User: The target is cytidine deaminase from a Nitrospirota bacterium, and the binder is a 76-residue miniprotein.
Target sequence: MSELLVLIKAAQEALGFSQPRYSNFSVGVAVQTESGRVYKGSNFENPSLMMSLCAEKVAILKALSEVKEDIKKILILSQEDEYCYPCGSCRQFIYEFCPQAEIYLYSSKGIKKYTIEELLPHAFKR
Starting binder sequence: PDYENMTEQQMLDRAISITSAAGLRRMQDELDAIFEDMFERMINGSPELVRFINAHFAAYDYAEAKAARLEALENQ

Computed backbone of the complex, before any changes:
């Protein structure tokens, strides 16, 4: 099975573990490392939204806590029929830890592909 | 076969008709190749790509289970 299809399946599975207690908005993410290892994440919400964990951070941290490999692909989907773009804090997080990763957004409308530079242009170049 | 234009059921019917593990593995490889070609052509917003992905998942999983069973029988 193609690598991207594996990630779509994994992110769909992760969606089922989401705990969106306050927003009622479930997100599933799958990341793939250079060696092909796949890590899944879902969002976990807290009454203090600053303590909530985005699905992207969960998946990335799981991978980076287990292997010393670059993450090459990140796939994001949600319970909605629309593309789920990472929020500003997750874009900055991806820029810091996964700057070379291909970012895929999946929805019933199709698949979109981005680099982090496309999602966070001109933010902190000096 | 023209898998890109098949429905999910047409793909499943094709996989059901294949009686060898090698034939099912070839079908899986063809489905993956068609996905890669469609993805390259349809990136950035095509519901048709998503329709194919859903049909691909169903047919691929069926072929995997059937091929694995046939391969196990070949080793007896």
């Amino acid at each position: 099975m193609s690598e991207l299809l594996v990630l779509i399946k994994a992110a769909q599975e992760a969606l089922g573990f989401s705990q969106p207690r306050y927003s009622n908005f479930s997100v599933g993410v799958a990341v793939q490392t250079e060696s092909g290892r796949v890590y899944k994440g879902s969002n976990f919400e807290n009454p203090s939204l600053m303590m909530s964990l985005c699905a992207e951070k969960v998946a990335i941290l799981k991978a980076l806590s287990e292997v010393k490999e670059d993450i090459k692909k990140i796939l994001i989907l949600s319970q909605e029929d629309e593309y789920c773009y990472p929020c500003g804090s997750c874009r900055q997080f991806i820029y810091e830890f996964c700057p070379q990763a291909e970012i895929y957004l999946y929805s019933s409308k199709g698949i979109k592909k981005y680099t982090i530079e496309e999602l966070l242009p001109h933010a902190f170049k000096r | 076969p023209d898998y890109e234009n098949m429905t999910e059921q047409q793909m499943l019917d094709r996989a059901i008709s294949i009686t060898s593990a090698a034939g099912l593995r070839r079908m899986q490889d063809e489905l993956d190749a068609i996905f890669e070609d469609m993805f390259e052509r349809m990136i950035n917003g095509s519901p048709e790509l998503v329709r194919f992905i859903n049909a691909h998942f169903a047919a691929y999983d069926y072929a995997e289970a059937k091929a694995a069973r046939l391969e196990a029988l070949e080793n007896q």
Where does the binder sit, and what holds it there?

Reply: The binder uses its second and third helices and the loop between them. They cover two neighboring parts of the target: the N-terminal segment, with M1 and S2 leading into a helix that carries L4, L5, I8 and K9, and a strand-loop-strand stretch from Y104 to K113.

On the binder's helix 2, D32 and E36 hydrogen-bond at M1 and S2, F35 packs against S2, L4 and L5, and F39 reaches L4 and I111. In the loop, the backbones of N44 and S46 pair with those of the target's I111 and K109. On helix 3, P47 rests on K109, L49 on I111, and V50 on Y106 and the loop after it. I53 sits among L5, I8 and Y106, while H56 meets L5. F57 covers M1, I8 and K9, Y60 hydrogen-bonds to the backbone of M1, and D61 forms a salt bridge with K9.

Both the structures and the binding effects discussed here are computed; plausible as they may be, nobody has measured them.

User: Take the starting design as the parent. What does the substitution L to E at position 73, late in helix 3, do?

Reply: It is predicted to be tolerated, with binding about the same as the parent's. Neither L73 nor E73 has a steady contact with the target, so exchanging a nonpolar side chain for a charged one changes little at the interface. The substitution isn't carried forward, and the starting design remains the parent.

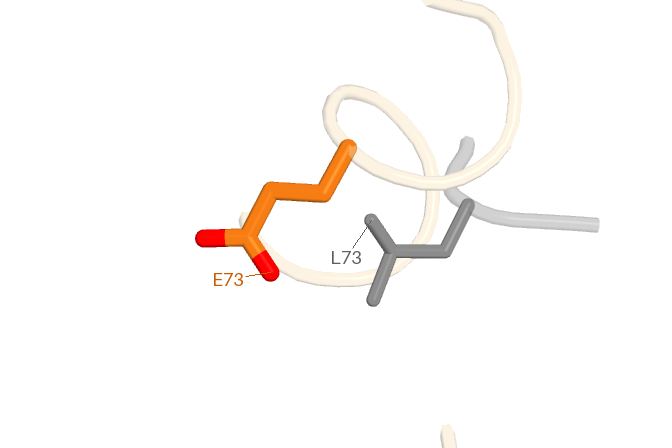
L to E at position 73, with the old side chain in gray and the new one in orange; target residues would be blue, but none is close enough to be drawn. The close-ups each come from a single predicted structure, whose polar contacts are dashed; a bond that most other predictions lack is treated as absent in the text.

User: Now N to K at position 54, in the middle of helix 3?

Reply: This variant is much less likely to bind, by the model, and the parent stays as it was. N54 makes only marginal contact with the target's Y106. With K54, the model no longer settles on a trustworthy placement of the binder, so there are no new contacts to read. A plausible inference is that a longer, charged side chain is poorly accommodated beside Y106.

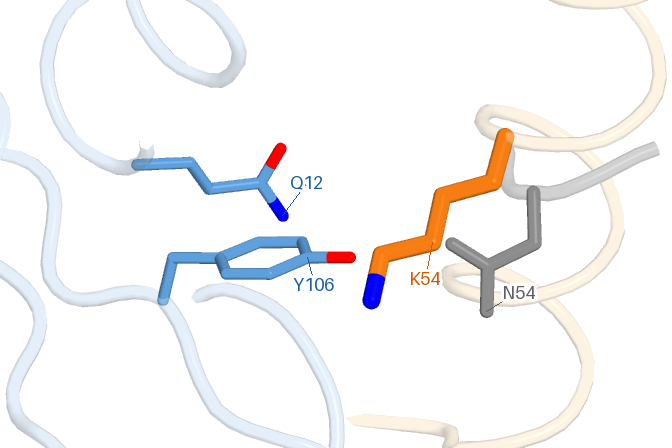
N to K at position 54, laid onto the earlier design's pose, with the target's Q12 and Y106.

User: What about D to E at position 61, toward the far end of the helix 3 contacts?

Reply: The prediction barely separates this variant from the parent, which is kept. D61 forms a salt bridge with the target's K9, and E61 keeps it, as expected from an acid of the same charge. The longer side chain also comes near the target's E13, another negative charge. That may cancel any benefit of the extra reach, though this is an inference.

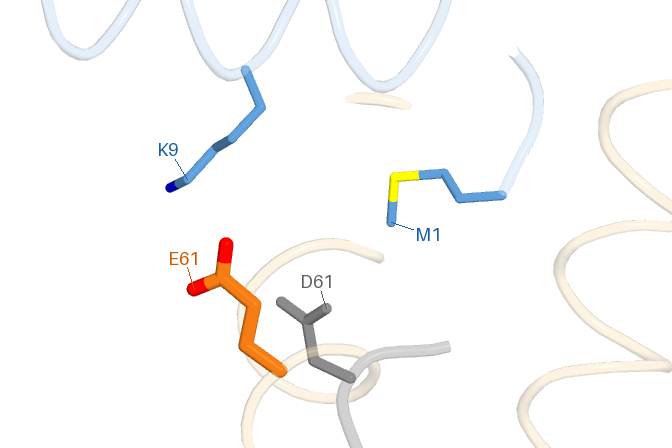
D to E at position 61, with the target's M1 and K9.

User: And S to T at position 20, in the loop before helix 2?

Reply: It comes out ahead in the prediction, so the variant with T20 becomes the parent. The contacts offer little explanation: neither S20 nor T20 steadily touches the target. The one recorded difference is elsewhere, where the binder's H56 now also packs against M1. Whether that small shift accounts for the gain is unclear.

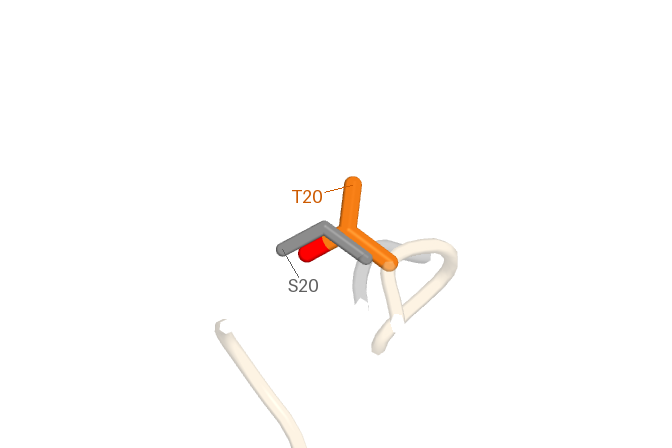
S to T at position 20, with no target residue close enough to be drawn.

User: With T20 in place, what does P to N at position 47, at the start of helix 3, do?

Reply: The substitution is predicted to impair binding, and the T20 parent stands. P47 packs on the target's K109. N47 still does, and its backbone now pairs with K109's, but S46 gives up its own backbone pairing with that residue. Farther away, F39 loses I111 and H56 loses M1. There are gains too, including a hydrogen bond from N54 to Y106, so the contacts are mixed. The lost nonpolar packing may outweigh them, but that is only an inference.

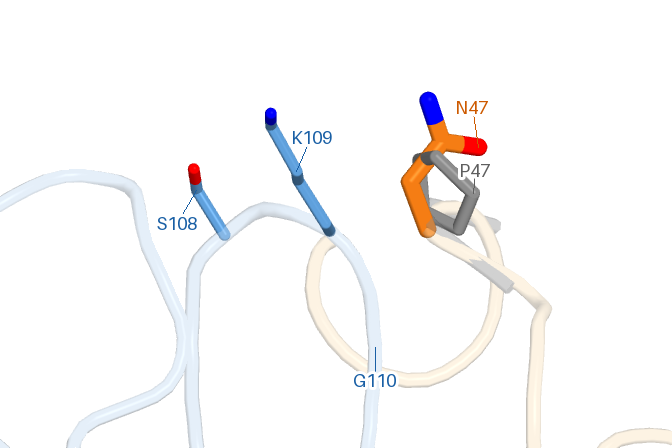
P to N at position 47 in the T20 parent, with the target's S108, K109 and G110.

User: Next, F to V at position 35, on helix 2?

Reply: The modelled interface deteriorates, and V35 is left out of the parent. F35 spreads over the target's S2, L4 and L5, whereas V35 reaches only L5. Nearby, E36 loses its hydrogen bond to S2 and D32 its packing on M1. F39 shifts from Y104 toward L5. The likeliest reason is size: valine is too small to cover the patch that phenylalanine fills.

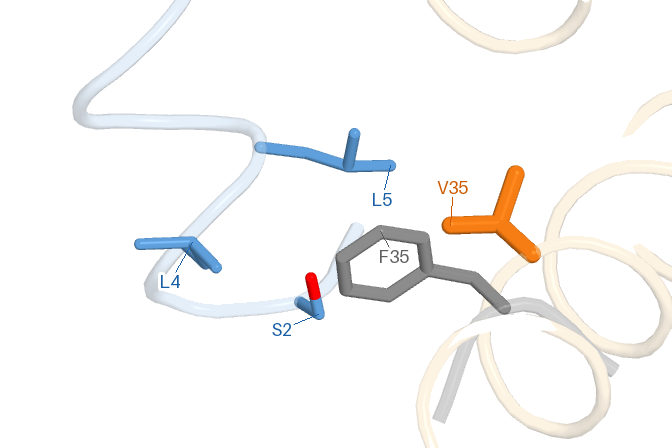
F to V at position 35, with the target's S2, L4 and L5.

User: One turn further along helix 2, what about F to L at position 39?

Reply: This one is predicted to be advantageous, and the parent now carries both T20 and L39. F39 packs against the target's L4, Y104 and I111. L39 lets go of Y104 but holds L4 and I111, and D32 picks up packing on S2. An inference that fits is that a smaller, still nonpolar side chain suits the space between L4 and I111 better than an aromatic ring does.

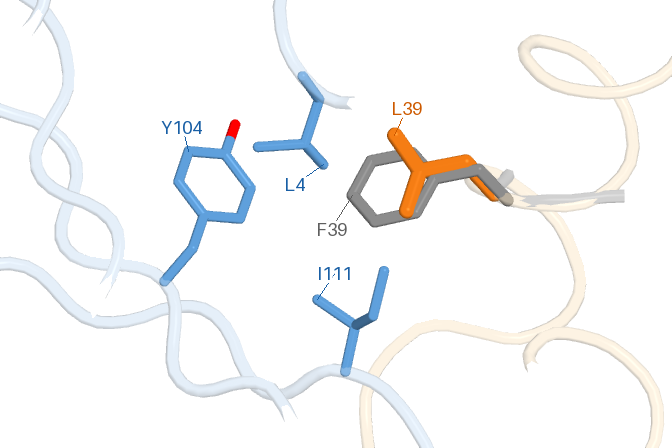
F to L at position 39, with the target's L4, Y104 and I111.

User: Does P to N at position 47 behave differently now that L39 is present?

Reply: No, the variant again comes out behind in the prediction, and P47 stays in the parent. N47 still packs on K109, just as P47 does, so the direct contact doesn't explain the result. The losses lie on helix 2: D32 drops its hydrogen bond to the backbone of M1 and its packing on S2, and L39 comes away from I111. N44 gains a hydrogen bond to the backbone of K113, which evidently doesn't make up for them in the model.

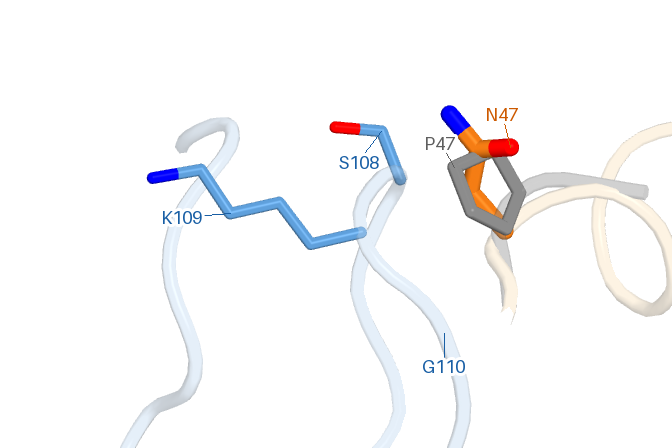
P to N at position 47 in the parent with T20 and L39, with the target's S108, K109 and G110.

User: Position 61 again, this time D to S?

Reply: Serine here is predicted to be damaging, to a plain degree, and the parent keeps D61. The salt bridge with the target's K9 disappears, and S61 hardly reaches that lysine. F57 also loses contact with I8, and L39 with I111. The natural inference is charge: serine is short and neutral, so it can't pair with K9 as aspartate does, or as glutamate does in the earlier variant.

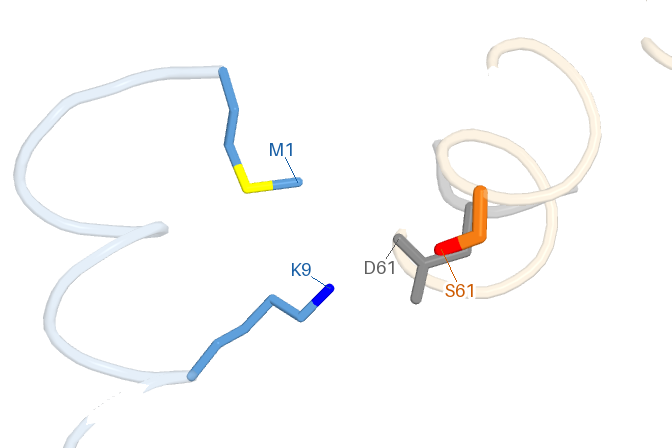
D to S at position 61, with the target's M1 and K9.

User: What does F to Y at position 57, also on helix 3, do?

Reply: It makes the design less likely to bind, by the model, so F57 is retained. F57 packs firmly on the target's M1, L5, I8 and K9. Y57 touches L5, I8, K9 and Q12 only lightly, and L39 loses I111 as well. The two side chains differ by a single hydroxyl, so a reasonable inference is that this added polar group is unwelcome against a largely nonpolar patch.

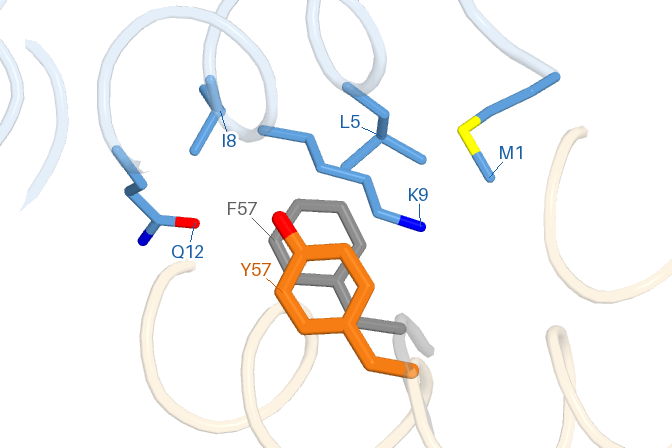
F to Y at position 57, with the target's M1, L5, I8, K9 and Q12.

User: Consider three substitutions together: D to R at position 32, E to Q at position 36 and D to Q at position 61.

Reply: Together they are predicted to be severely damaging, and the parent is unchanged. In the parent, D32 hydrogen-bonds to the backbone of M1 and S2, E36 bonds to S2, and D61 pairs with K9. The variant has no reliably predicted pose, so none of these contacts can be traced. The set removes three negative charges and adds a positive one, which probably suits this site poorly. Losing the acid at 61 is already harmful in the serine variant, but the shares of positions 32 and 36 can't be separated.

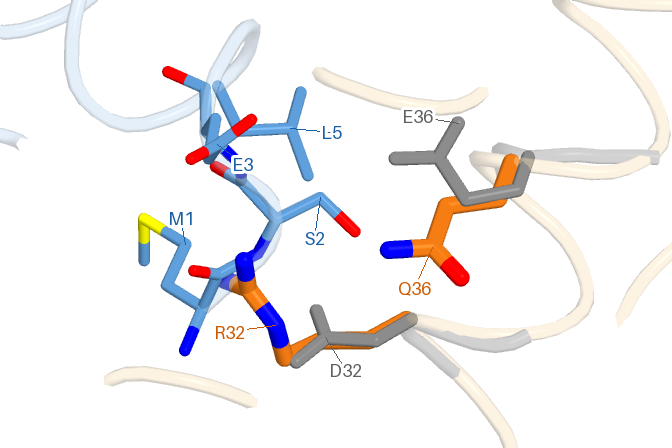
D to R at position 32 and E to Q at position 36, laid onto the earlier design's pose, with the target's M1, S2, E3 and L5.

User: And L to I at position 49, near the start of helix 3?

Reply: Binding is predicted to be essentially unchanged, and the parent keeps L49. Both side chains pack on the target's I111, as might be expected of two nonpolar residues of equal size. The surroundings do rearrange. G45 and S46 lose their backbone pairings with I111 and K109, while N44 gains a hydrogen bond to the backbone of K113, I43 meets K112, and I53 meets Y106. In the model, these changes seem to balance.

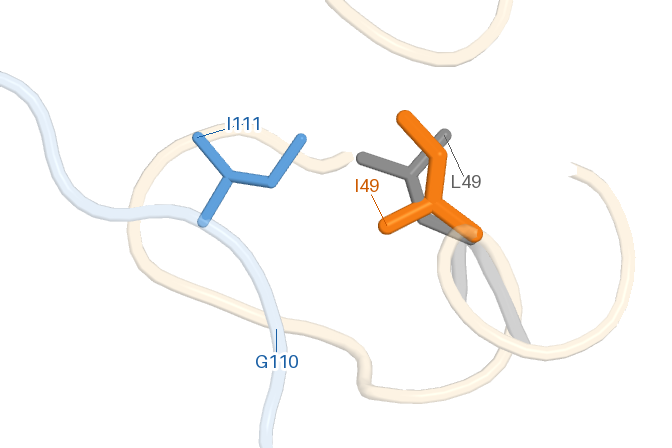
L to I at position 49, with the target's G110 and I111.

User: What about S to V at position 46, in the loop?

Reply: Predicted binding falls sharply, and S46 remains in the parent. The backbone pairing between S46 and the target's K109 is lost, and V46 only grazes K109 and G110. G45's pairing with I111 goes too. Yet the isoleucine variant at 49 loses the same two pairings at no predicted cost, so they can't be the whole story. Valine's bulkier, nonpolar side chain may be the added problem, but the contacts don't settle it.

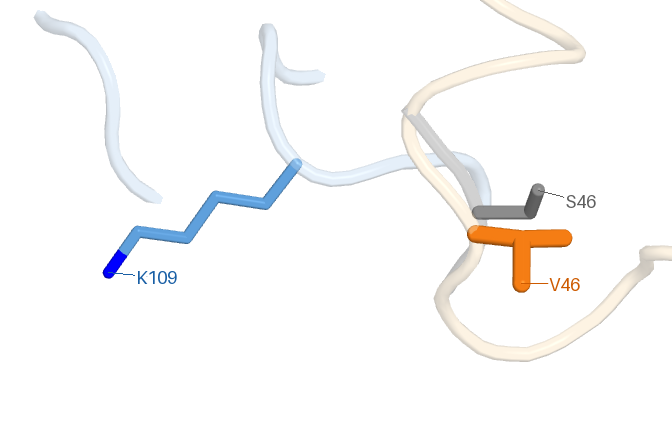
S to V at position 46, with the target's K109.

User: Then I to N at position 53, on the inner face of helix 3?

Reply: The modelled interface collapses: this variant fares far worse than the parent, which keeps I53. In the parent, I53 packs on the target's L5. Once N53 replaces it, the model can't place the binder with any confidence. The simplest inference is polarity, since asparagine is a poor substitute for a nonpolar side chain facing leucine.

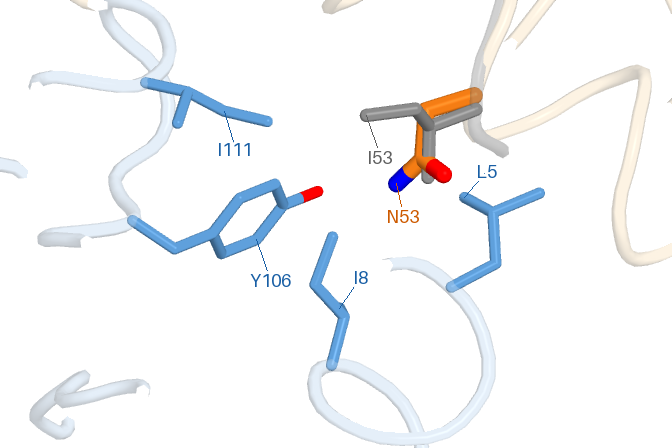
I to N at position 53, laid onto the earlier design's pose, with the target's L5, I8, Y106 and I111.

User: Another set of three: N to W at position 44, G to I at position 45 and D to L at position 61.

Reply: The combination is predicted to impair binding badly, and the parent again stands. N44 and G45 both pair through their backbones with the target's I111, and D61 holds K9. With all three replaced, no dependable docked arrangement emerges. Two bulky side chains enter a closely paired loop and a charge partner for K9 is lost, so either change could contribute. Nothing here isolates them.

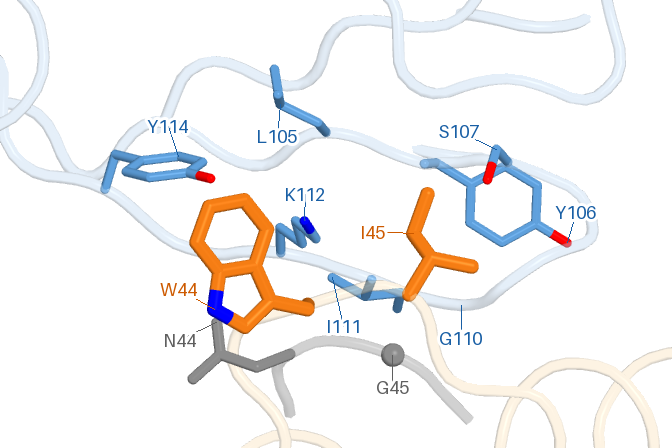
N to W at position 44 and G to I at position 45, laid onto the earlier design's pose, with the target's L105, Y106, S107, G110, I111, K112 and Y114.

User: And G to E at position 23, P to N at position 47 and L to I at position 49, all at once?

Reply: This variant is more likely to bind, by the model, and becomes the parent, adding E23, N47 and I49 to T20 and L39. E23 has no steady contact with the target. N47 packs on K109 and now hydrogen-bonds to the backbone of S108, while I49 stays on I111. N44 gains the backbone of K113 and I53 gains Y106, although the backbone pairings of G45 and S46 are lost. N47 alone comes out behind and I49 alone makes no difference, so the gain may come from E23 or from the combination. The predictions don't say which.

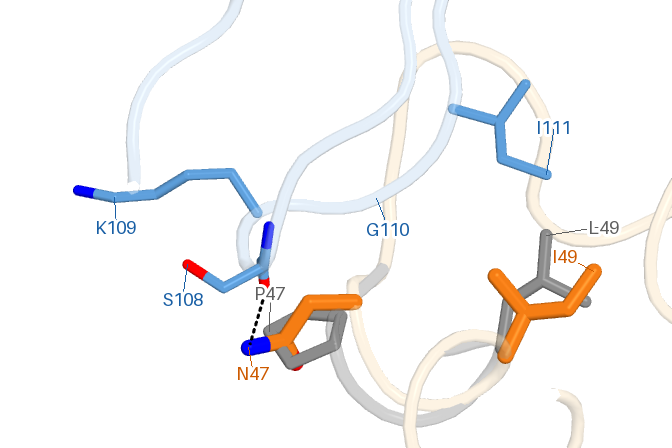
P to N at position 47 and L to I at position 49, with the target's S108, K109, G110 and I111.

User: Which design is the overall best, and how does it compare with the starting one?

Reply: It is this latest parent, with T20, E23, L39, N47 and I49, and it is predicted to bind far better than the starting design.
Final binder sequence: PDYENMTEQQMLDRAISITTAAELRRMQDELDAIFEDMLERMINGSNEIVRFINAHFAAYDYAEAKAARLEALENQ

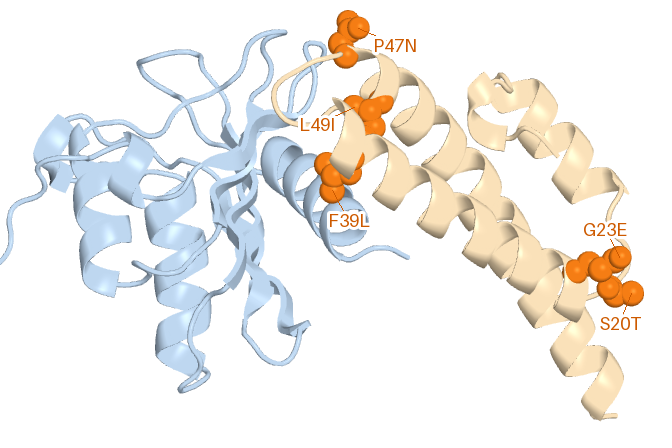
The whole final complex, with the target in pale blue, the binder in pale orange, and the side chains that differ from the start as orange spheres.

User: So what does this target want from a binder?

Reply: The predictions favor a nonpolar core flanked by acids. Facing the target's N-terminal helix, position 35 wants a large aromatic, since valine covers too little, and position 57 favors phenylalanine over tyrosine. Position 53 needs a nonpolar side chain, and asparagine there should be avoided. Between L4 and I111, leucine does better than phenylalanine at position 39. Against I111, leucine and isoleucine serve equally well at position 49.

At position 61, K9 calls for an acid: aspartate and glutamate are predicted to do equally well, and serine does worse. Keeping D32 and E36 near M1 and S2 looks prudent, though they are only tested as part of a set.

The loop from 44 to 46 lies close to the target strand. Valine at 46 is best avoided, and bulky residues at 44 and 45 look risky, again only as part of a set. Lysine at 54 is also to be avoided. Asparagine at 47 depends on context: it is unfavorable alone, yet present in the best design. Finally, position 20 shows that a residue without target contact can still matter in the prediction, for reasons the contacts don't reveal.